Designing an antibody Fv against the BRCT domain of Escherichia coli DNA ligase

Target, the ligase BRCT domain: EIDSPFAGKTVVLTGSLSQMSRDDAKARLVELGAKVAGSVSKKTDLVIAGEAAGSKLAKAQELGIEVIDEAEMLRLLGS

Starting Fv, numbered sequentially along each chain: VH: QITLKESGPTLVKPTQTLTLTCTFSGFSLPISKIDVSWIRQPPGKALEWLASILIFNYKIYNPSLKSRLTVTKDTSKNQVVLTMTNMDPVDTATYYCARDGSLYLDYWGQGTLVTVSS VL: DIQMTQSPSSLSTSVGDRVTITCRASQDIGKFVAWYQQKPGKAPKLLIYDGSKLQSGVASRFSGSGSGTDFTFTISSLQPEDVATYFCQQGLNSLWTFGQGTKLEIK

Co-folded model of the target and the binder:
């Protein structure tokens, strides 16, 4: 059992990150118990939106899915 | 128009448990989607971060105080509650709640002074 | 934990002067410093975040710079209403820490 805000959550990354690559972010999220998906659906728990986020952000907003930016992701990752 | 207001006792005896409530208004989002931190400031001294309650009810505590602190959300009342056990005169401080902007604190309550004294 | 050391601890200067306050972090914190103004009896007010970004509604005479371990907060032309204590804060890890403050006065 992982003590993490991401444990058991389906997470989508979108846009550009400035502090780490999207691949590094995915790896960290998976370590913390997330499922990282490529597309937003009703089963998505969280969207992490970096710069220039596109249609995935719009879809998250339409579906009422929690959206955070890179700064909040960093706080939750414990970096 | 975002406001946060701390409420609770202003005088507490040593060994007692302090319970403080932060009440929110003017937010466009429900409190379940708002991150909150508690901070204190002893008279004339630096600010000290105590605890945060973040998305998915994830809680982070100052490690030096973790055994004494509990933070919870009461979404039905738009409130966040901080409990601190075993109070001591050194815990005398102004206690603030603030909206957690992730890496900084962008909206602060007015603060409430809590004095711990026999 | 990450210690934030502010300099100077107090400063007395004249209206119109340039004011510089520094913070040093005990380890590399990237750009993740915030600066707050606190007037007597009031809560802190956020002025600068992410090292150099100005919070909405904050006057442009306030600025911040630096990265890594050395950070600078500047008031380009001191105004009477700027009398306050100023604090830096590191936001890098989950244990947030604050500088001890710089008390700014006008002589």
């Amino acid at each position: 059992e992982i003590d993490s805000p991401f444990a058991g959550k389906t997470v989508v990354l979108t846009g550009s990150l400035s502090q780490m690559s999207r691949d590094d972010a995915k790896a960290r999220l998976v370590e913390l118990g997330a499922k990282v998906a490529g597309s937003v659906s009703k089963k998505t728990d969280l969207v992490i939106a970096g710069e220039a986020a596109g249609s995935k952000l719009a879809k998250a907003q339409e579906l009422g899915i929690e959206v955070i930016d890179e700064a909040e992701m960093l706080r939750l990752l414990g970096s | 128009q975002i406001t946060l207001k701390e409420s609770g006792p202003t005088l507490v005896k040593p060994t007692q448990t302090l319970t403080l409530t932060c009440t929110f208004s003017g937010f466009s989002l429900p409190i379940s989607k708002i991150d909150v931190s508690w901070i204190r400031q002893p008279p004339g001294k630096a600010l000290e971060w105590l605890a945060s309650i973040l998305i998915f009810n994830y809680k982070i505590y100052n490690p030096s105080l973790k055994s004494r602190l509990t933070v919870t959300k009461d979404t039905s009342k738009n409130q966040v509650v901080l409990t601190m056990t075993n109070m001591d005169p050194v815990d005398t401080a102004t206690y603030y709640c603030a909206r957690d902007g992730s890496l900084y604190l962008d909206y602060w309550g007015q603060g409430t002074l809590v004095t711990v004294s026999s | 934990d990450i210690q934030m050391t502010q300099s100077p601890s107090s400063l007395s200067t004249s209206v119109g002067d340039r004011v510089t306050i520094t913070c040093r972090a005990s380890q590399d914190i990237g750009k993740f410093v915030a600066w707050y103004q606190q007037k007597p009896g009031k809560a802190p007010k956020l002025l600068i975040y992410d090292g150099s970004k100005l919070q909405s509604g904050v006057a442009s005479r306030f600025s911040g710079s630096g990265s890594g371990t050395d950070f600078t907060f500047t008031i380009s032309s001191l105004q009477p209403e700027d009398v306050a204590t100023y604090f830096c804060q590191q936001g890098l890890n989950s244990l947030w820490t604050f500088g001890q403050g710089t008390k700014l006065e006008i002589k």

All structures and binding effects here come from computation rather than experiment.

1. Problem: Are heavy p.Lys33Asn and p.Asp35His, with light p.Asn93Gly and p.Ser94Gln, predicted to raise affinity? Solution: Yes, predicted affinity improves slightly, and this design replaces the starting Fv as the reference, the basis for further changes. Heavy Asp35 sits near the similarly negative target Glu72, whereas His35 hydrogen-bonds to it, plausibly relieving repulsion. Light Gln94 also reaches target Gly78, while heavy position 33 and light position 93 make little or no contact. No single replacement can take the credit.

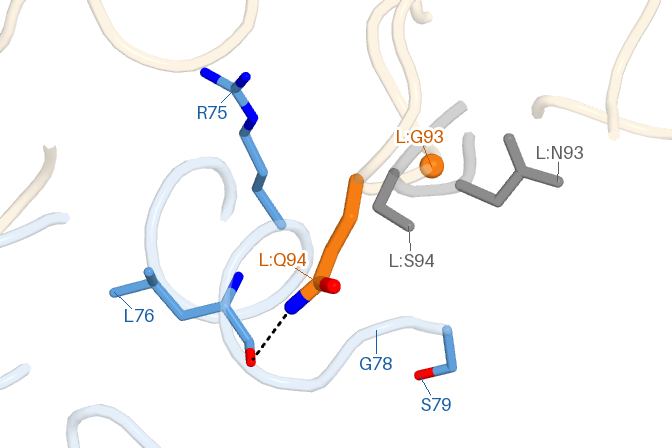
Light p.Ser94Gln and p.Asn93Gly beside target Arg75, Gly78 and Ser79, with old side chains gray, new ones orange and target residues blue. These views use one predicted model apiece and draw its polar contacts as dashes; the text counts only contacts that most of the models share.

2. Problem: Would a variant with heavy p.Tyr58Phe, p.Ile60Leu and p.Ser102Asn and light p.Gln94Ser be expected to bind better or worse? Solution: Worse than the reference, by prediction. Heavy Phe58 still covers target Asp3, Ser4 and Pro5, but nearby heavy Phe56 leaves target Asp45. The shorter light Ser94 only grazes target Gly78, so looser packing may contribute.

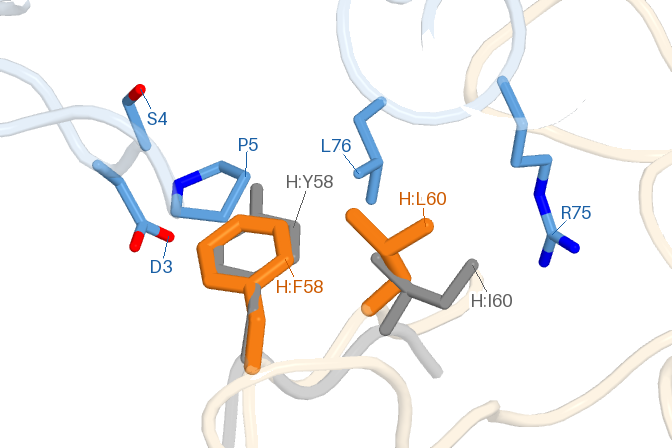
Heavy p.Tyr58Phe and p.Ile60Leu with target Asp3, Ser4, Pro5 and Arg75.

3. Problem: Say we introduce heavy p.Leu103Asn and p.Leu105Ile with light p.Phe32Tyr. Gain, loss, or no real change? Solution: No real change in predicted binding, so the reference stays. Heavy Asn103 keeps target Ala71 but gives up Arg75, and light Tyr32 trades target Leu74 for Ala71. Light Gln94 gains a hydrogen bond to the target backbone while heavy His35 loses its bond to target Glu72, so the effects may cancel.

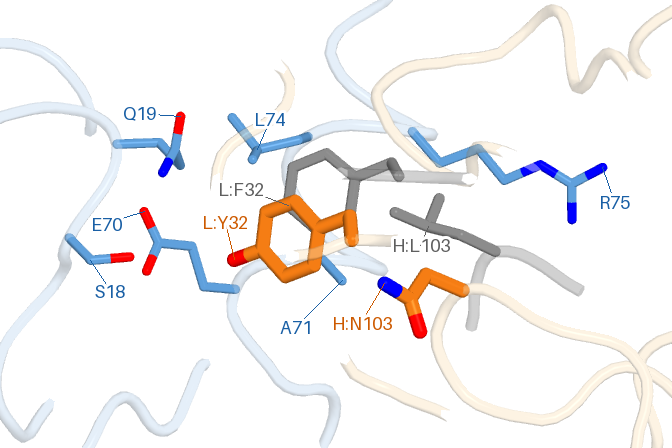
Light p.Phe32Tyr and heavy p.Leu103Asn with target Gln19, Ala71, Leu74 and Arg75.

4. Problem: Do heavy p.Ile60Ala and p.Leu103Thr with light p.Trp96Phe improve complementarity at the interface? Solution: No, computed binding is about the same, and the reference stands. Heavy Thr103 loses the leucine's contact with target Ala71 and Arg75, but the smaller ring of light Phe96 still lies against that arginine. New hydrogen bonds from heavy Ser32 and Asn33 to the target backbone may compensate.

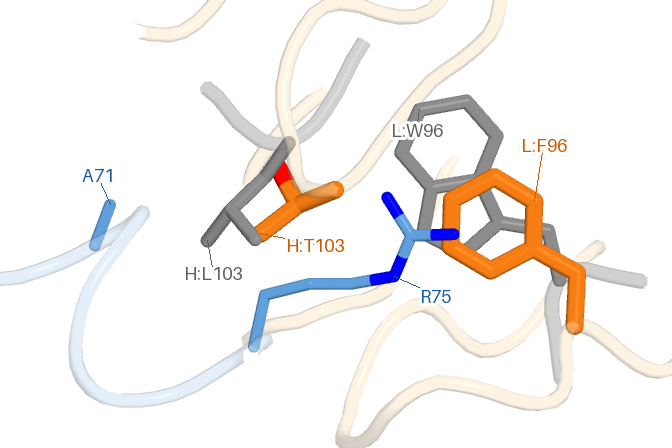
Heavy p.Leu103Thr and light p.Trp96Phe with target Ala71 and Arg75.

5. Problem: Are heavy p.His35Asp, p.Tyr58Phe and p.Ile60Ala a predicted gain-of-affinity combination? Solution: No, they reduce predicted affinity and are dropped. Heavy Asp35 puts a negative charge back beside target Glu72 in place of a hydrogen bond, consistent with the repulsion inferred in step 1. As in step 2, heavy Phe58 keeps its packing while heavy Phe56 loses target Asp45.

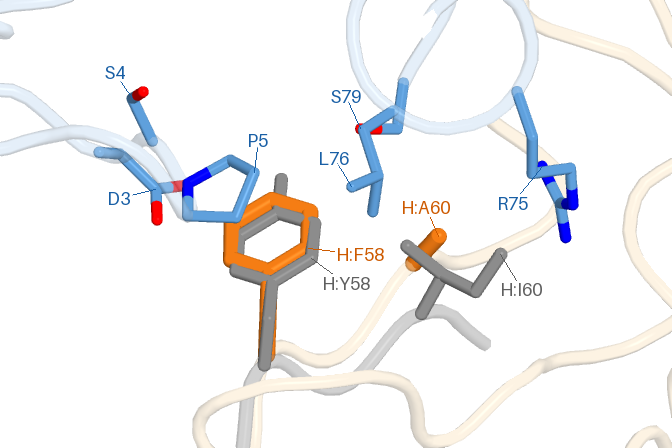
Heavy p.Tyr58Phe and p.Ile60Ala with target Asp3, Ser4, Pro5 and Ser79.

6. Problem: Would heavy p.Leu103Asn with light p.Gly30Leu and p.Trp96Phe give better or worse modelled binding? Solution: Better in the model, and this becomes the reference. Light Leu30 rests against target Gln19, where glycine has no side chain to offer. Heavy Asn103 retains target Ala71, and light Phe96 retains target Arg75. Those replacements each appear in a neutral step above, which suggests a role for light Leu30 without isolating it.

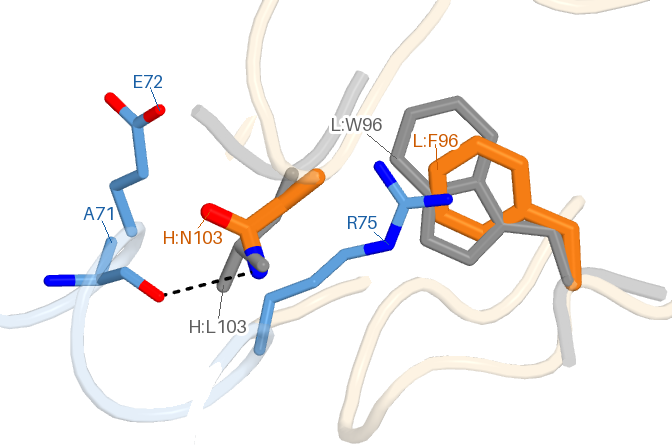
Heavy p.Leu103Asn and light p.Trp96Phe with target Ala71, Glu72 and Arg75.

7. Problem: Say we engineer in heavy p.Ser52Asp, p.Leu54Asp and p.Asp100Glu. Gain, loss, or no real change? Solution: A large predicted loss. In the reference, which is kept, these positions meet target Arg75 through a hydrogen bond, nonpolar packing and a salt bridge, respectively. The variant cannot be placed reliably, so its contacts are unknown. Clustered carboxylates may repel each other and be costly to bury, even beside an arginine.

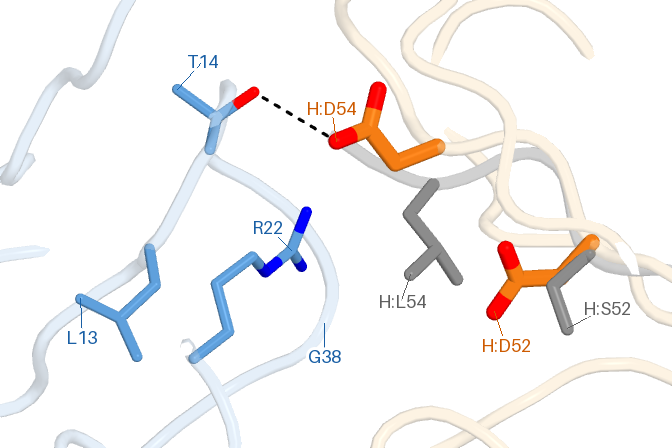
Heavy p.Leu54Asp and p.Ser52Asp with target Leu13, Thr14 and Arg22, the old binder overlaid on the new pose.

8. Problem: Do heavy p.His35Tyr and p.Phe56Tyr with light p.Gln94Asp and p.Phe96Tyr improve the fit to the target? Solution: No, predicted binding worsens sharply, and the set is discarded. Each tyrosine makes a hydrogen bond, but heavy Tyr56 loses the phenylalanine's packing with target Asp45 and Leu46. Light Asp94, whose side chain cannot donate a hydrogen bond, loses the link to the backbone of target Leu76. The added polar contacts apparently fail to repay such losses.

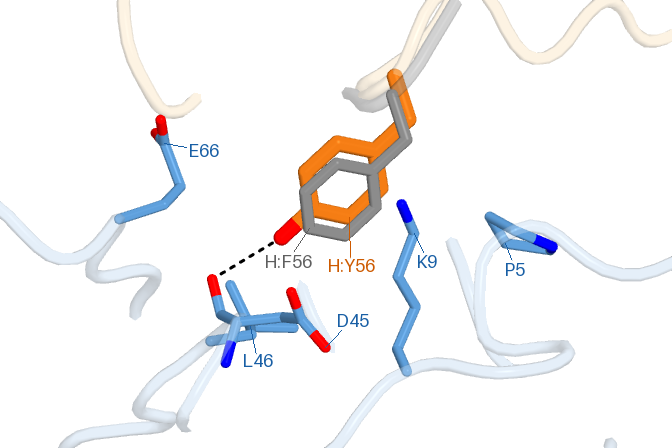
Heavy p.Phe56Tyr with target Lys9, Asp45 and Leu46.

9. Problem: Are heavy p.Ser37Gln, p.Ser102Arg and p.Asn103Trp expected to raise affinity? Solution: No, computed affinity falls, leaving the reference unchanged. Heavy position 102 shifts its packing from target Glu72 to Ala71, and position 103 from Ala71 to Arg75. The extra bulk may disturb the fit, since heavy Ser52 loses its hydrogen bond to target Arg75 and heavy Leu54 leaves target Leu76.

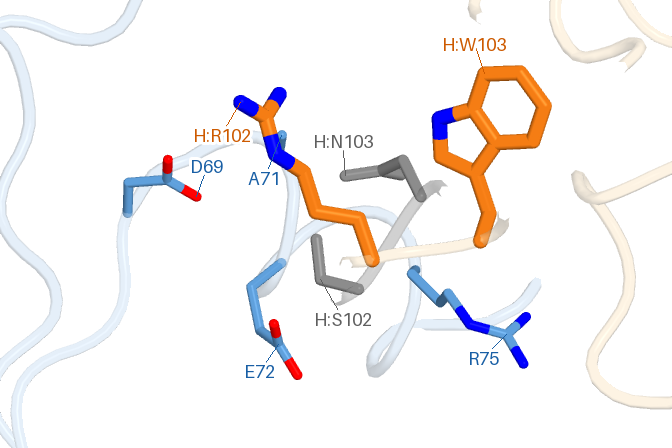
Heavy p.Ser102Arg and p.Asn103Trp with target Ala71, Glu72 and Arg75.

10. Problem: Would the heavy p.Asn33His, p.Ser52Glu, p.Asp100Trp and p.Ser102Gln variant be predicted to bind better or worse? Solution: Worse by prediction, so the reference remains. Heavy Trp100 lies against target Glu72 and forfeits the aspartate's salt bridge to Arg75. Heavy Glu52 forms a bridge instead, but contacts from heavy Leu54 to target Leu76 and light Gln94 to target Gly78 disappear. Pairing the arginine's charge seems insufficient by itself.

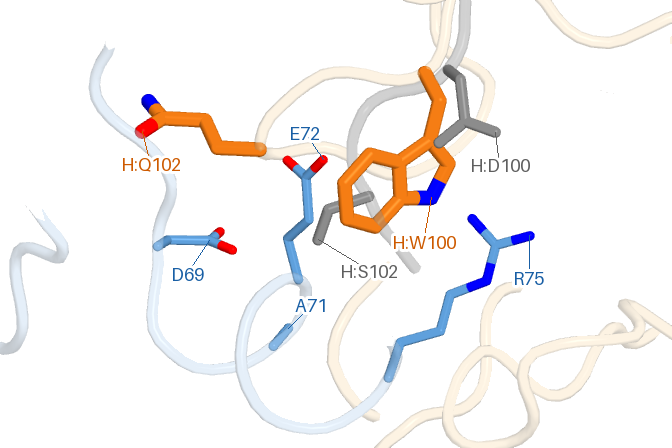
Heavy p.Ser102Gln and p.Asp100Trp with target Asp69, Glu72 and Arg75, the old binder overlaid on the new pose.

11. Problem: Say we make light p.Leu30Gly, p.Gly93Asn, p.Gln94Ser and p.Phe96Leu. Gain, loss, or no real change? Solution: A loss in modelled binding, and none is kept. Light Gly30 only brushes target Gln19. Light Ser94 hydrogen-bonds to target Arg75 but lacks the glutamine's contacts with Leu76 and Gly78. Light Leu96 still meets the arginine, though without a flat aromatic face. The smaller side chains may cover the target less well.

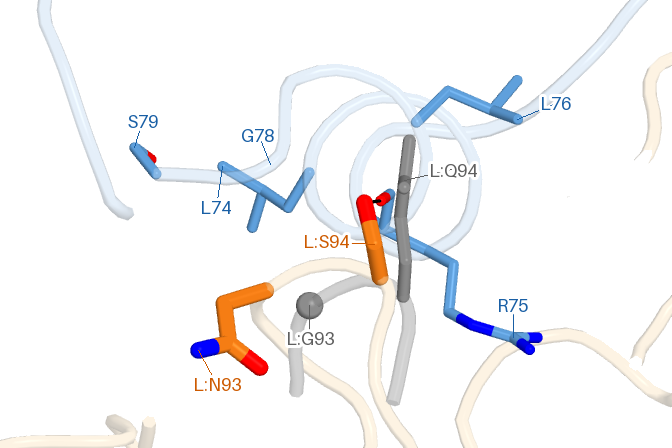
Light p.Gln94Ser and p.Gly93Asn with target Arg75, Leu76 and Gly78.

12. Problem: Does heavy p.Ser102His with light p.Gly91Trp and p.Gln94Tyr improve complementarity? Solution: No, predicted binding worsens, and the reference holds. Light Trp91 adds contact with target Ala71, Leu74 and Arg75, and heavy His102 hydrogen-bonds to target Asp69 and Glu72. However, target Leu76 loses its contacts with heavy Leu54 and light position 94. Large rings may gain local contact while displacing their neighbours.

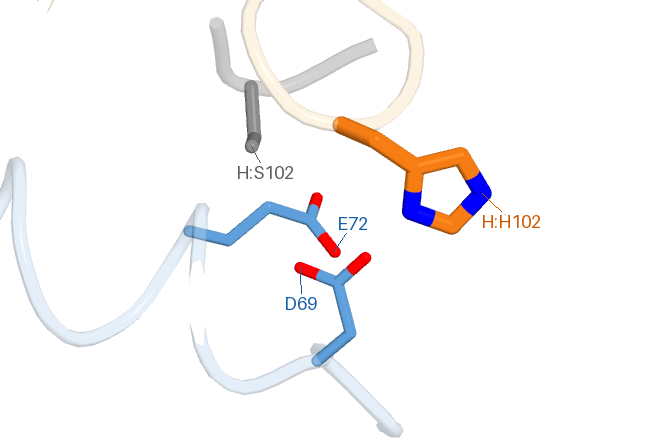
Heavy p.Ser102His with target Asp69 and Glu72, the old binder overlaid on the new pose.

13. Problem: Are heavy p.Phe56Gln and p.Tyr58Lys with light p.Leu30Ser predicted to increase affinity? Solution: No, predicted affinity drops steeply, and they are set aside. In the reference, heavy Phe56 covers target Lys9, Asp45 and Leu46, heavy Tyr58 covers target Asp3 to Pro5, and light Leu30 meets target Gln19. Polar replacements probably supply that packing poorly, though the variant's placement is too uncertain to tell.

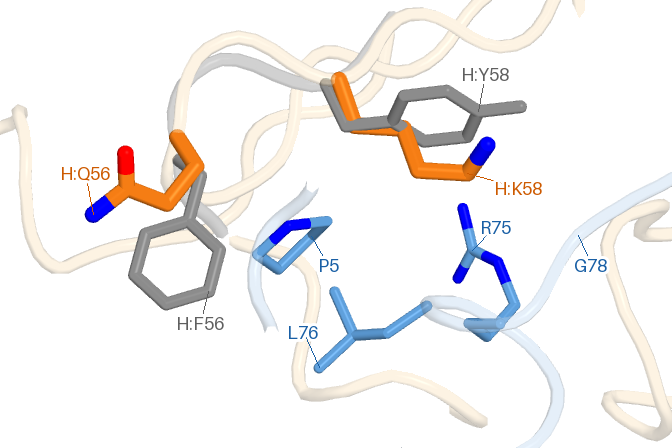
Heavy p.Tyr58Lys and p.Phe56Gln with target Pro5, Arg75 and Leu76, the old binder overlaid on the new pose.

14. Problem: Would heavy p.Ile55Leu and p.Ile60Ala with light p.Phe32Tyr give better or worse computed binding? Solution: Slightly better by computation, making this the reference. Heavy Leu55 keeps target Glu66 and Leu76 and adds Leu46 and Ile68. Leucine branches farther from the backbone than isoleucine, which may suit this largely nonpolar patch, though its effect is not isolated. Heavy Ala60 sheds a marginal contact, and light Tyr32 packs as phenylalanine does.

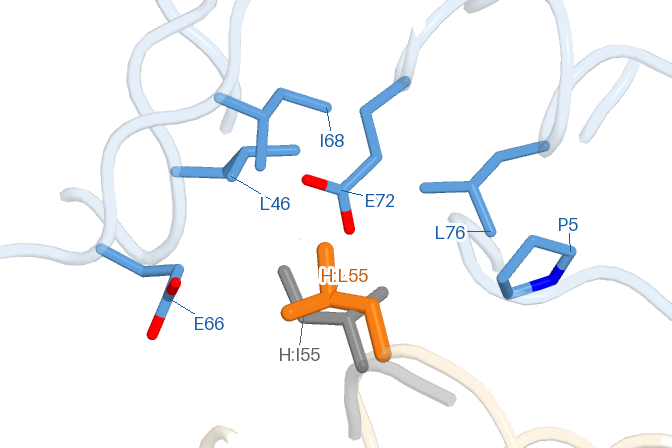
Heavy p.Ile55Leu with target Leu46, Glu66, Ile68 and Leu76.

15. Problem: Say we introduce heavy p.Leu54Tyr and p.Asp100Tyr with light p.Gln94Asp and p.Phe96Tyr. Gain, loss, or no real change? Solution: A large loss is predicted, so the reference stays. Each replaced residue contacts target Arg75 in the reference. Tyrosines at the heavy positions remove its charge partner and may crowd it, but no dependable model of the complex emerges to confirm this.

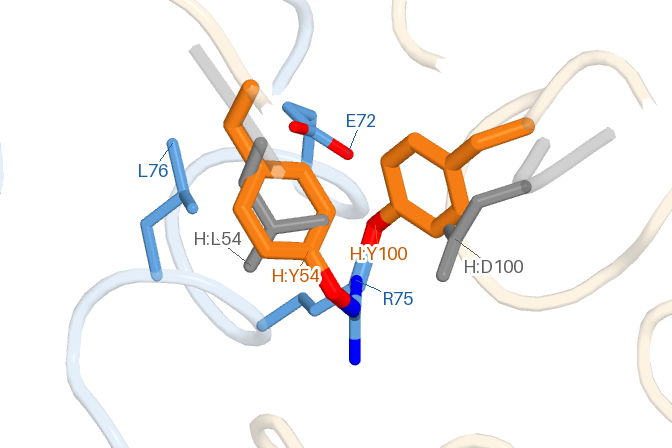
Heavy p.Leu54Tyr and p.Asp100Tyr with target Glu72, Arg75 and Leu76.

16. Problem: Do heavy p.Ser52Glu and p.Ser102Gln with light p.Gly93Gln make the interface more complementary? Solution: No, modelled binding is far worse, and they are dropped. Heavy Glu52 turns a hydrogen bond with target Arg75 into a salt bridge, but heavy Gln102 and light Gln93 lose backbone hydrogen bonds to that residue. Heavy Leu54 and Leu55 both leave target Leu76, suggesting that the longer side chains pry the nonpolar surfaces apart.

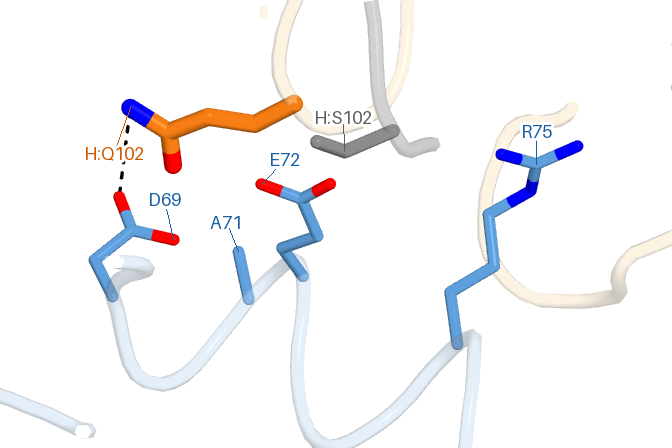
Heavy p.Ser102Gln with target Asp69, Glu72 and Arg75.

17. Problem: Are heavy p.Pro30Ser, p.Tyr58Phe and p.Asn103Leu with light p.Phe96Trp a predicted gain-of-affinity combination? Solution: No, they reduce predicted affinity and are not kept. Heavy Phe58 lacks the hydroxyl and loses the hydrogen bond to target Asp3. Heavy Leu103 and light Trp96 both touch target Arg75, perhaps displacing light Gly93 and Gln94, whose backbone bonds to it vanish. Heavy position 30 makes no lasting contact either way.

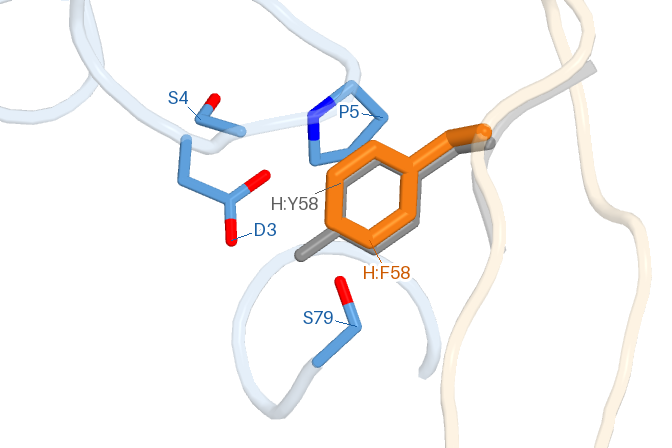
Heavy p.Tyr58Phe with target Asp3, Ser4, Pro5 and Ser79.

The best design comes from step 14, has a confidently modelled interface and is predicted to bind far better than the start. It carries heavy p.Lys33Asn, p.Asp35His, p.Ile55Leu, p.Ile60Ala and p.Leu103Asn, and light p.Gly30Leu, p.Phe32Tyr, p.Asn93Gly, p.Ser94Gln and p.Trp96Phe.

Its sequence: VH: QITLKESGPTLVKPTQTLTLTCTFSGFSLPISNIHVSWIRQPPGKALEWLASILLFNYKAYNPSLKSRLTVTKDTSKNQVVLTMTNMDPVDTATYYCARDGSNYLDYWGQGTLVTVSS VL: DIQMTQSPSSLSTSVGDRVTITCRASQDILKYVAWYQQKPGKAPKLLIYDGSKLQSGVASRFSGSGSGTDFTFTISSLQPEDVATYFCQQGLGQLFTFGQGTKLEIK

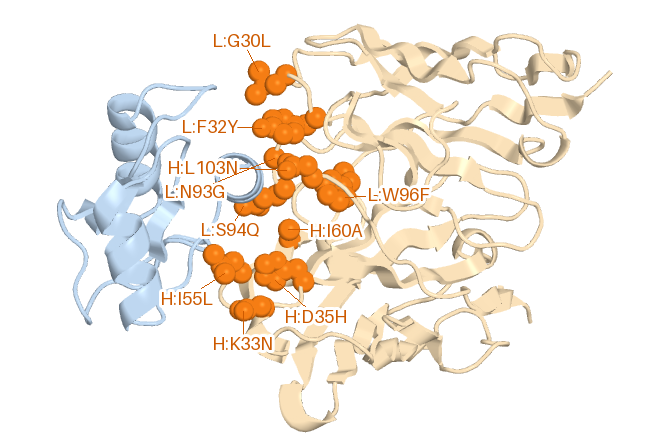
The final complex, with the target pale blue, the binder pale orange and side chains that differ from the start as orange spheres.

Because the replacements come in groups, preferences at single positions are inferences. The predictions favor enclosing target Arg75 with a salt bridge from heavy Asp100, hydrogen bonds from small heavy Ser52 and the backbones of heavy Ser102 and light Gly93 and Gln94, and packing from heavy Leu54 and light Phe96. Beside this, they favor aliphatic side chains at heavy 54 and 55 over target Leu76, and aromatic heavy Phe56 and Tyr58 over target Leu46 and Pro5. Light Leu30 against target Gln19, a ring at light 32 against target Ala71 and Leu74, and heavy Asn103 against target Ala71 complete the interface.

The predictions disfavor an acid at heavy 35 or light 94, extra acids around target Arg75, larger side chains at heavy 52, 100 or 102, and flexible polar residues in place of the rings at heavy 56 and 58. Designs that gain a hydrogen bond or salt bridge while losing the packing over target Leu76 consistently have worse predicted binding.